Designing a minibinder against a Sigma-70 family sigma factor

The target is a Sigma-70 family RNA polymerase sigma factor from Catalimonadaceae: MNSLKRYPPLNLSNKITEIDVSHCTDAQLWEEFKLGNKQAFDYIYDQFFQSLCYYGDKICDDKNLVEDVVQDLFIYLWARKERLGKTTAIKFYLFRCLRRKLIRVVSQEKKRPDPFSTLKKESIPFQLSLQQHTTHTVEEDQLYDKLTQALYQLTERQKEAIYLKFYNNLSFQEVAAVMEIEVRSVYNLIGRTVDILRKNLNQTEVSITTLMVLMLSFLLSAT

The starting minibinder has this sequence: MKVDLSKLDPGMAALMNLLATDVAGDDKYSDNVREALALASQIFNTGEMSEETAQRIKELIEAL

Predicted structure:
């Protein structure tokens, strides 16, 4: 039976089978990459390159610079693979690395002692065009507007925290480590965001029911 | 099934997931509302929806 198109090379270690990277845990995938497995590295690159660029774009409005920094990160990882620490959460590891590297690059390129001025200005496009949501009834448009108003009221730290936690699914501890703040501060940022959100929604069950139907209908249609 | 969240703005997706998580944990809402939003939050967090979950969501929408 010749269903395989290739044969694994002879292996001088106790490891004689080819790894199926698509079925690895993060820990297994990371260890294979550290051992020099190019399939593992290419899989990590393919899985995370676009999300890293997307996250970097929220920090810095120079898309070419962001892509260069993400590419440099992967080059660095490959060159140092044997010396890297273990991880069970590759997405968290890469996001933390990217944020640190990107902030450093932006600060050095500007040659300014005030690194926060650029980051504050770059975070304003979290204003999301109403053109990105599906057309709906007047009720649905009003709820979308209330969510948009809530977004406009958030601080840059609140926006980053919810993006990392609720769009990218990092744990609270991982969010804290990426943002280089205490876990308590992440809880406080998210709690204040909940307060803003509830205030803007008027907090009746009718309004929540309408938003719930919108969410569920979107999720069903997005398959 | 894979759920394509990229069609929704990331900030809106994050706020919707946050709201779903908050409501699912709040006893003032009915069991059906809380179950529906717990399922929504699970899908936002995983990016996947089983056929059983999709069918349950359709049932919950009809009950509302």
């Amino acid at each position: 039976m010749n269903s395989l198109k290739r044969y694994p090379p002879l292996n001088l270690s106790n490891k004689i089978t080819e790894i199926d990277v698509s079925h690895c845990t993060d820990a297994q995938l990371w260890e294979e990459f550290k051992l020099g497995n190019k399939q593992a590295f290419d899989y990590i690159y393919d899985q995370f390159f676009q999300s890293l660029c997307y996250y970097g774009d929220k920090i810095c409005d120079d898309k070419n610079l962001v892509e260069d920094v993400v590419q440099d990160l992967f080059i660095y990882l490959w060159a140092r693979k044997e010396r890297l620490g273990k991880t069970t959460a590759i997405k968290f590891y890469l996001f933390r690395c990217l944020r640190r590297k990107l902030i450093r690059v932006v600060s050095q390129e500007k040659k300014r002692p005030d690194p926060f001025s650029t980051l504050k200005k770059e975070s304003i496009p979290f204003q999301l065009s109403l053109q990105q949501h599906t057309t709906h009834t007047v009720e649905e448009d009003q709820l979308y507007d209330k969510l948009t108003q809530a977004l406009y009221q958030l601080t840059e730290r609140q926006k980053e925290a919810i993006y990392l936690k609720f769009y990218n699914n990092l744990s609270f501890q991982e969010v804290a480590a990426v943002m280089e703040i205490e876990v308590r501060s992440v809880y406080n940022l998210i709690g204040r965001t909940v307060d803003i959100l509830r205030k803007n929604l008027n907090q009746t069950e009718v309004s929540i029911t309408t938003l719930m139907v919108l969410m569920l209908s979107f999720l069903l249609s997005a398959t | 099934m894979k759920v394509d969240l990229s069609k929704l703005d990331p900030g809106m997706a994050a706020l919707m997931n946050l709201l779903a998580t908050d409501v699912a944990g709040d006893d003032k809402y009915s069991d059906n509302v809380r179950e529906a939003l717990a399922l929504a939050s699970q899908i936002f967090n995983t990016g996947e929806m089983s056929e059983e979950t999709a069918q349950r969501i359709k049932e919950l929408i009809e009950a509302l």

All structures and binding effects here are computed predictions, not measurements.

What does L18I do to the binder? L18, in its first helix, rests against the target's F166, T193 and V194. The mutant is far inferior by the score. Isoleucine keeps V194 and reaches L197 but leaves the other two, and the binder's L15 and M16 lose contacts as well. Branching so near the backbone probably fits this spot poorly.

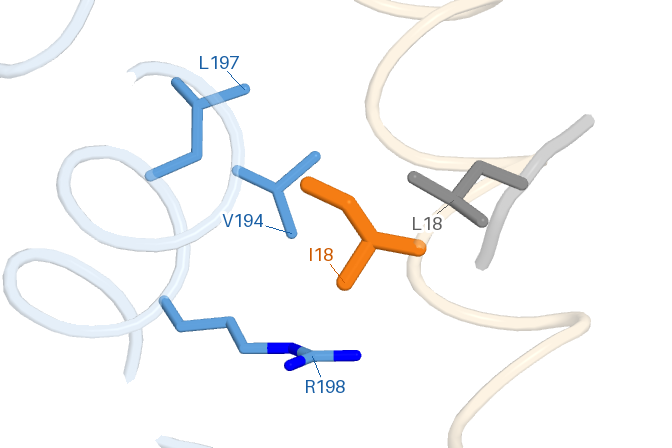
L18I near the target's V194, L197 and R198, with the old binder laid onto the new pose, the old side chain gray, the new one orange and target residues blue. Each close-up shows one of several predicted models, with close polar atoms joined by dashes; the description keeps to bonds found in a majority of the models.

How does F44R fare? F44, in the binder's second helix, lies against the target's L219. By the score, this mutant is inferior. Arginine hydrogen-bonds to the backbone of the target's F166 and Y167, but those bonds apparently do not repay the lost hydrophobic contact with L219.

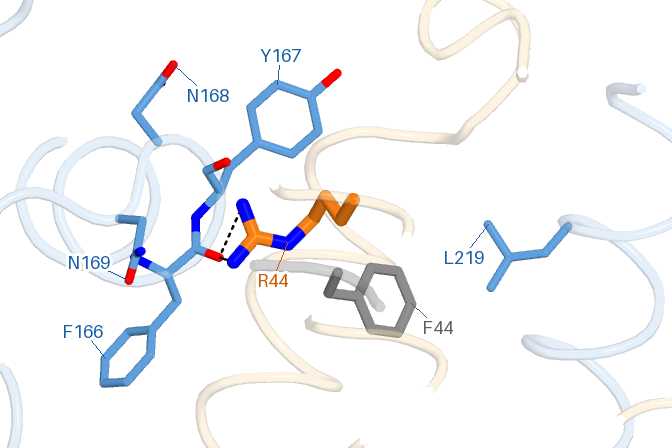
F44R with the target's F166, Y167, N169 and L219.

What about L15E, D26S and A54K together? L15 nestles among the target's L147, L151 and I162, D26 forms a salt bridge with its R198, and A54 grazes its L220. The result is far inferior by the score, and no reliable binding arrangement emerges. Burying a charge at position 15 is a plausible cause, though the three effects cannot be separated.

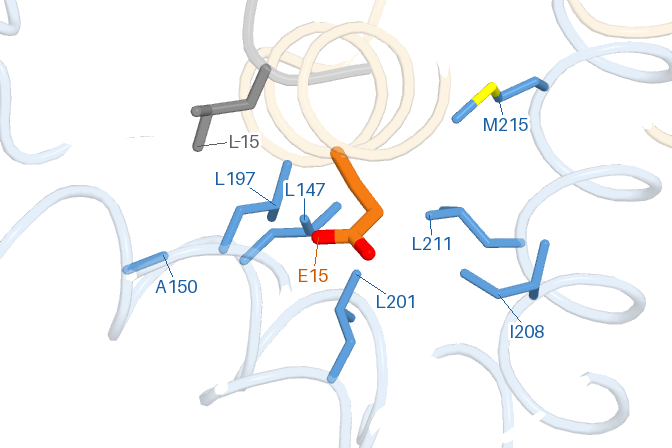
L15E laid onto the earlier pose, near the target's L147, L197, L211 and M215.

How does F44N compare, with a small amide in place of the ring beside the target's L219? The score rates it inferior. Asparagine only brushes the target's N169, and seems too short and polar to cover the leucine.

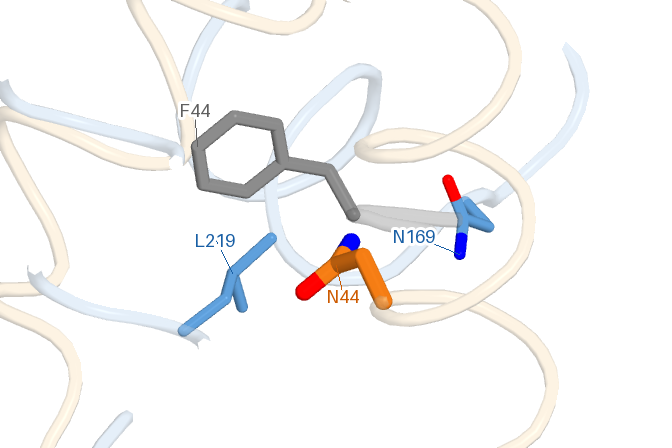
F44N with the target's N169 and L219.

What follows from M16E? The binder's M16 lies against the target's L147 and M215. This mutant comes out far inferior by the score, with no dependable placement on the target. A carboxylate would probably have to shed its water here without finding a charged partner.

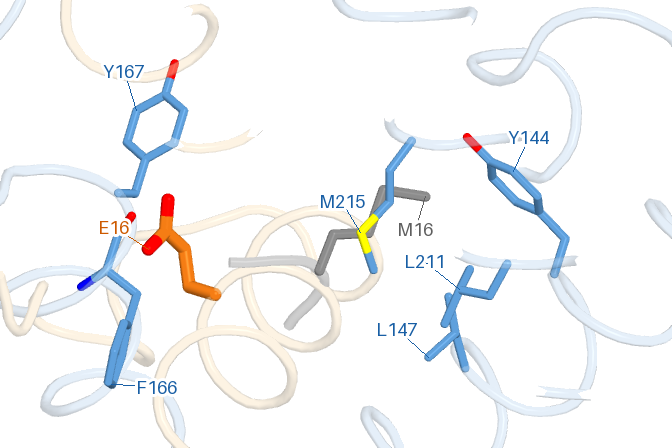
M16E laid onto the earlier pose, near the target's Y144, L147, L211 and M215.

And L19P? The leucine meets the target's L197, L201 and L211 from within the first helix. By the score the mutant is far inferior, and again the complex cannot be modelled with confidence. Proline removes a large hydrophobic side chain and a backbone hydrogen-bond donor, so both the packing and the helix likely suffer.

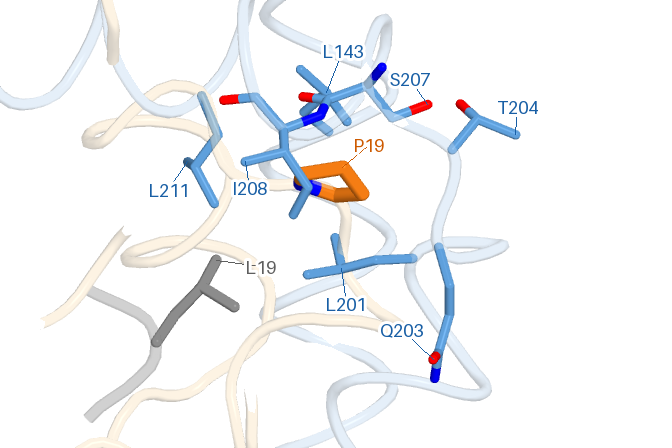
L19P laid onto the earlier pose, near the target's L201, I208 and L211.

What happens with P10I? P10 sits at the start of the first helix, against the target's Y163 and Y167. The replacement is inferior by the score. Isoleucine keeps Y163 and adds I124, F126, K159 and I162, but the binder shifts and its M12 leaves the target's L147. Proline may seat the end of the helix better, despite touching less.

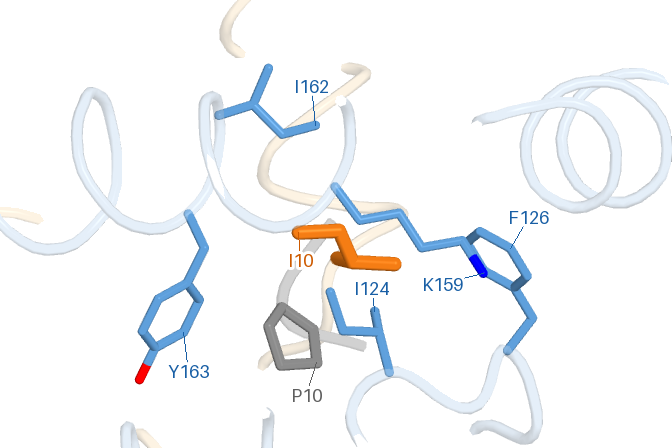
P10I near the target's I124, F126, K159, I162 and Y163, with the old binder laid onto the new pose.

How does A14L turn out, at an alanine facing the target's I162? The score puts it in an inferior place. Leucine also reaches the target's L197, but the pose moves, pulling the binder's L15 off L151 and M12 off L147. The extra bulk seems to displace the helix.

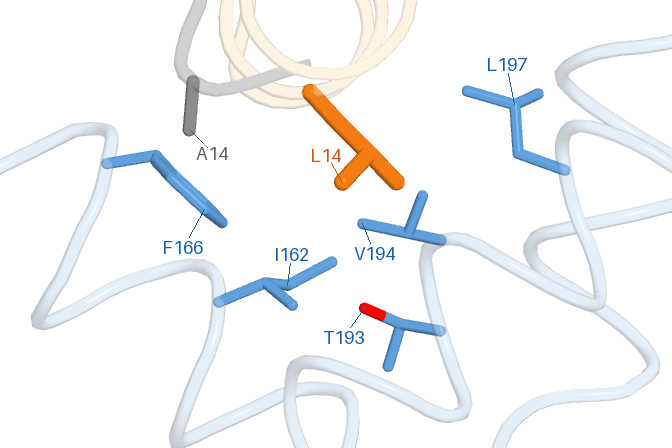
A14L near the target's I162, F166 and L197, with the old binder laid onto the new pose.

What does M12R bring? M12 touches the target's Y144, L147 and T148. This mutant is superior by the score and becomes the working design. Arginine lies along the target's L130 and L147 and hydrogen-bonds to H133, T148 and the backbone of Q131. The site appears to suit a long side chain, whose carbons can pack while a polar tip finds partners.

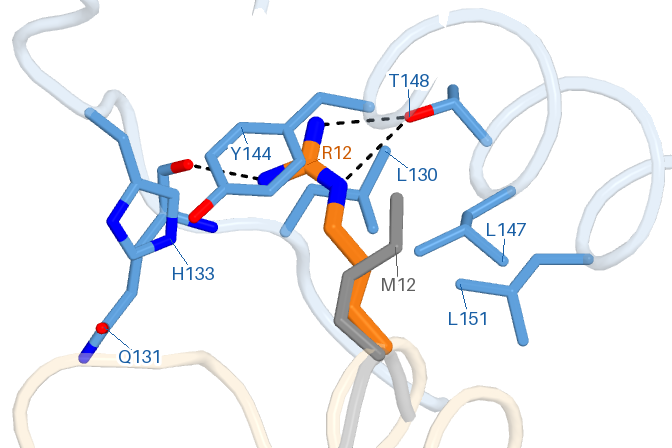
M12R with the target's L130, Q131, H133, L147 and T148.

What difference does V23I make, where valine touches the target's I208? By the score it is superior, and it joins M12R in the working design. Isoleucine keeps the same partner, while the binder's I61 gains the target's V213. The extra carbon may fill the space more snugly, though the contacts offer no clear explanation.

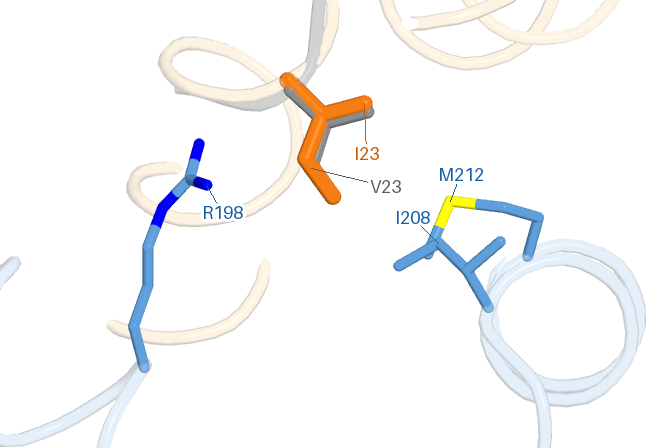
V23I with the target's R198, I208 and M212.

Where does F44V land? In the working design, F44 covers the target's M215 as well as L219. The mutant proves far inferior by the score. Valine scarcely reaches L219, and the salt bridge from the binder's D26 to R198 disappears. Taken with arginine and asparagine, this suggests that the position needs both size and hydrophobicity.

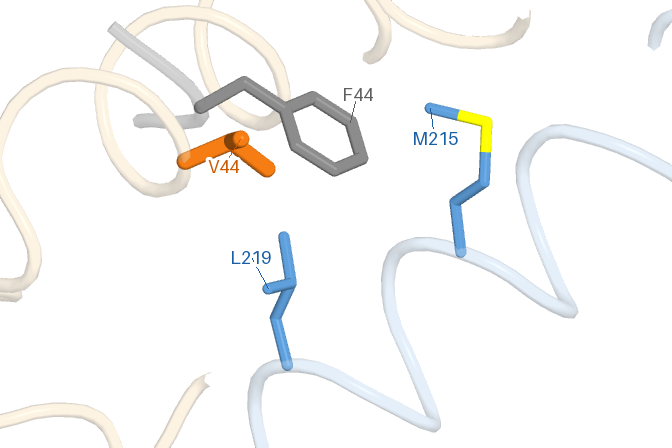
F44V with the target's M215 and L219.

What comes of combining L8H, G11A and L18A? L8 touches the target's Y144 and F218, G11 skims L128, L151 and I162, and L18 meets F166, T193 and V194. The combination is inferior by the score. H8 hydrogen-bonds to the target's S221 and A11 contacts L128 and L130, but A18 retains only F166. That lost packing may outweigh the gains, although no replacement is tested alone.

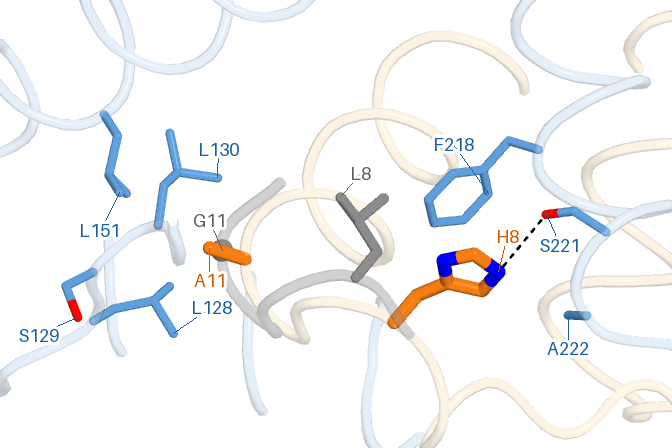
L8H and G11A with the target's L128, L130, F218, S221 and A222.

How does L64M behave? The binder's terminal leucine leans on the target's M212. The score is about level, so the working design keeps leucine. Methionine touches T209 and V213 instead, apparently an even trade at a flexible chain end.

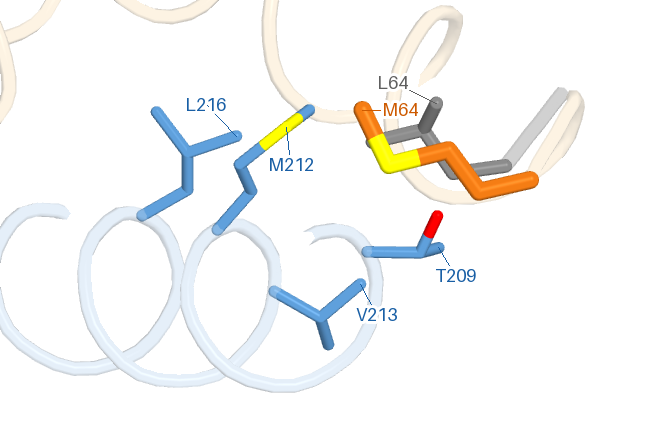
L64M with the target's T209, M212 and V213.

What about A14V, with the alanine now against the target's I162 and F166? This one is far inferior by the score. Valine keeps I162 but exchanges F166 for Y163 and Y167, and the binder's R12 loses L147. As with leucine, the likely problem is too much bulk where the helix passes close to the target.

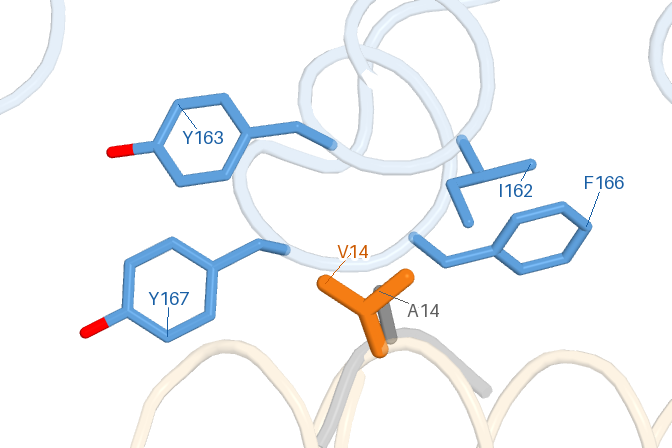
A14V with the target's I162, Y163, F166 and Y167.

What is the effect of L18M, at the leucine facing the target's F166, T193 and V194? The score hardly moves, and leucine stays. Methionine preserves all three contacts and adds L197. Unlike isoleucine, it has no branch next to the backbone, which may be why it fits.

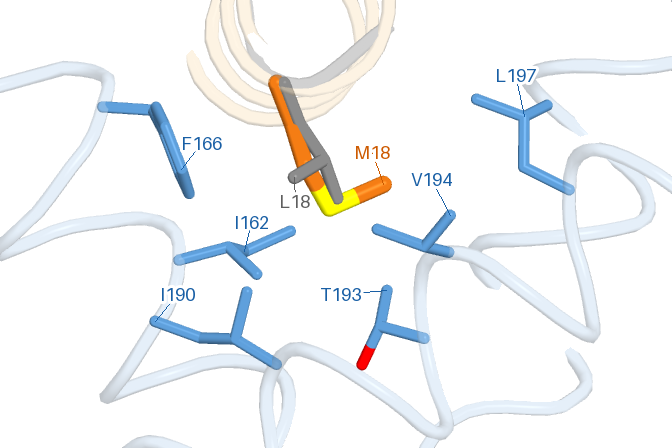
L18M with the target's F166, T193, V194 and L197.

How do K7E, A40Y and N45A work as a set? K7 lightly touches the target's Q131, F218 and S221, A40 just reaches M215, L216 and L219, and N45 lies against N169 with a backbone hydrogen bond. By the score, the set is far inferior. E7 stays peripheral, Y40 presses on M215 and L219, and A45 nearly loses N169. Crowding by tyrosine or the missing hydrogen bond could be responsible, but neither is isolated.

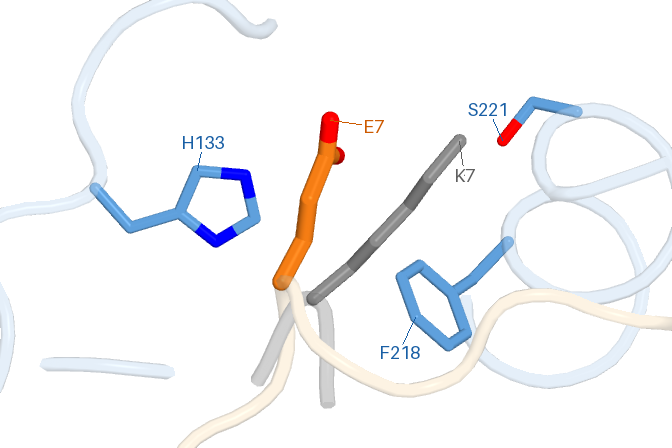
K7E with the target's H133, F218 and S221.

What happens with R12M, L37G and A54E? R12 lies along the target's L130 and L147 and bonds to Q131 and T148, L37 touches M212, and A54 is only just in reach of L220. The mutant is superior by the score, and all three replacements enter the working design. M12 meets the target's L130, Y144 and L147, while G37 and E54 make little contact. The binder's A36 gains L216, so the second helix may settle closer. Since arginine earlier improved on methionine, the reversal alone cannot be credited.

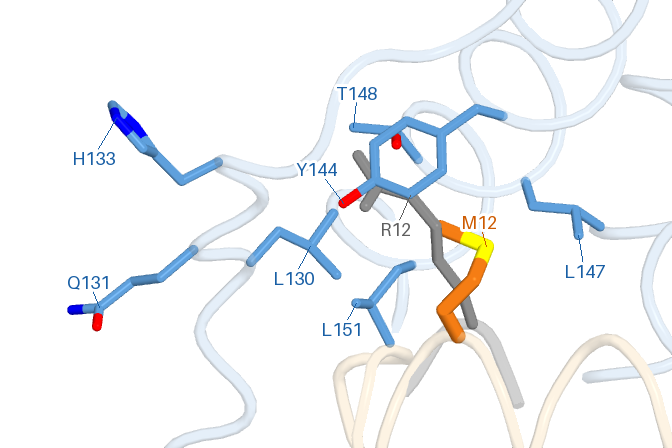
R12M with the target's L130, Q131, Y144, L147 and T148.

How does K58R do, in the third helix where lysine rests on the target's L220? The score is essentially unchanged, and lysine is kept. Arginine makes the same contact, probably because both offer a similar hydrocarbon stem.

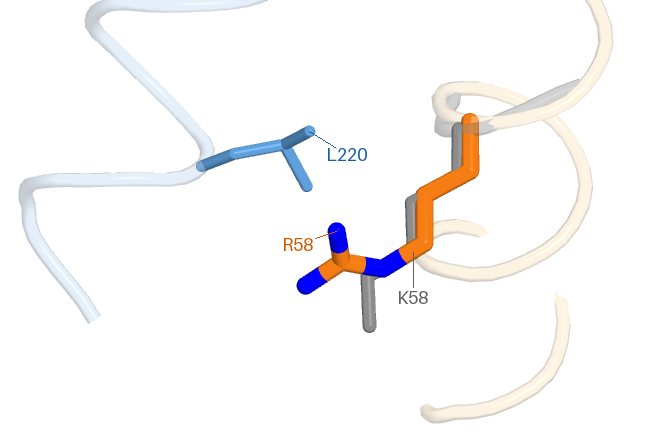
K58R with the target's L220.

The best design carries V23I, L37G and A54E, with position 12 back at methionine. It is far superior to the start by the score, and its interface is predicted with confidence: MKVDLSKLDPGMAALMNLLATDIAGDDKYSDNVREAGALASQIFNTGEMSEETEQRIKELIEAL

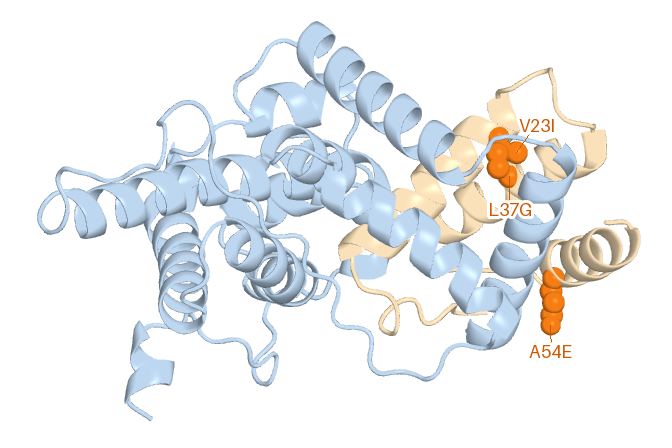
The final complex, with the target pale blue, the binder pale orange and side chains that differ from the start as orange spheres.

For this target, the predictions favor a mostly hydrophobic first helix. The binder's L15, M16 and L19 cover the target's L147, L151, I162, L197, L201 and M215. Position 18 takes leucine or methionine against F166, T193 and V194, and position 23 prefers isoleucine to valine beside I208. Position 10 does better with proline, position 14 with a small alanine, and position 12 accepts a long methionine or arginine.

Beyond that helix, the models favor the large ring of F44 over the target's M215 and L219. They also retain salt bridges from the binder's D22 and D26 to R198, and hydrogen bonds from N17 to F166 and N45 to N169, though none is tested alone. Positions 58 and 64 tolerate similar side chains. The changes to avoid, by these predictions, are charge or proline in the first helix's buried face, extra bulk at 14, isoleucine at 18, and small or polar residues at 44.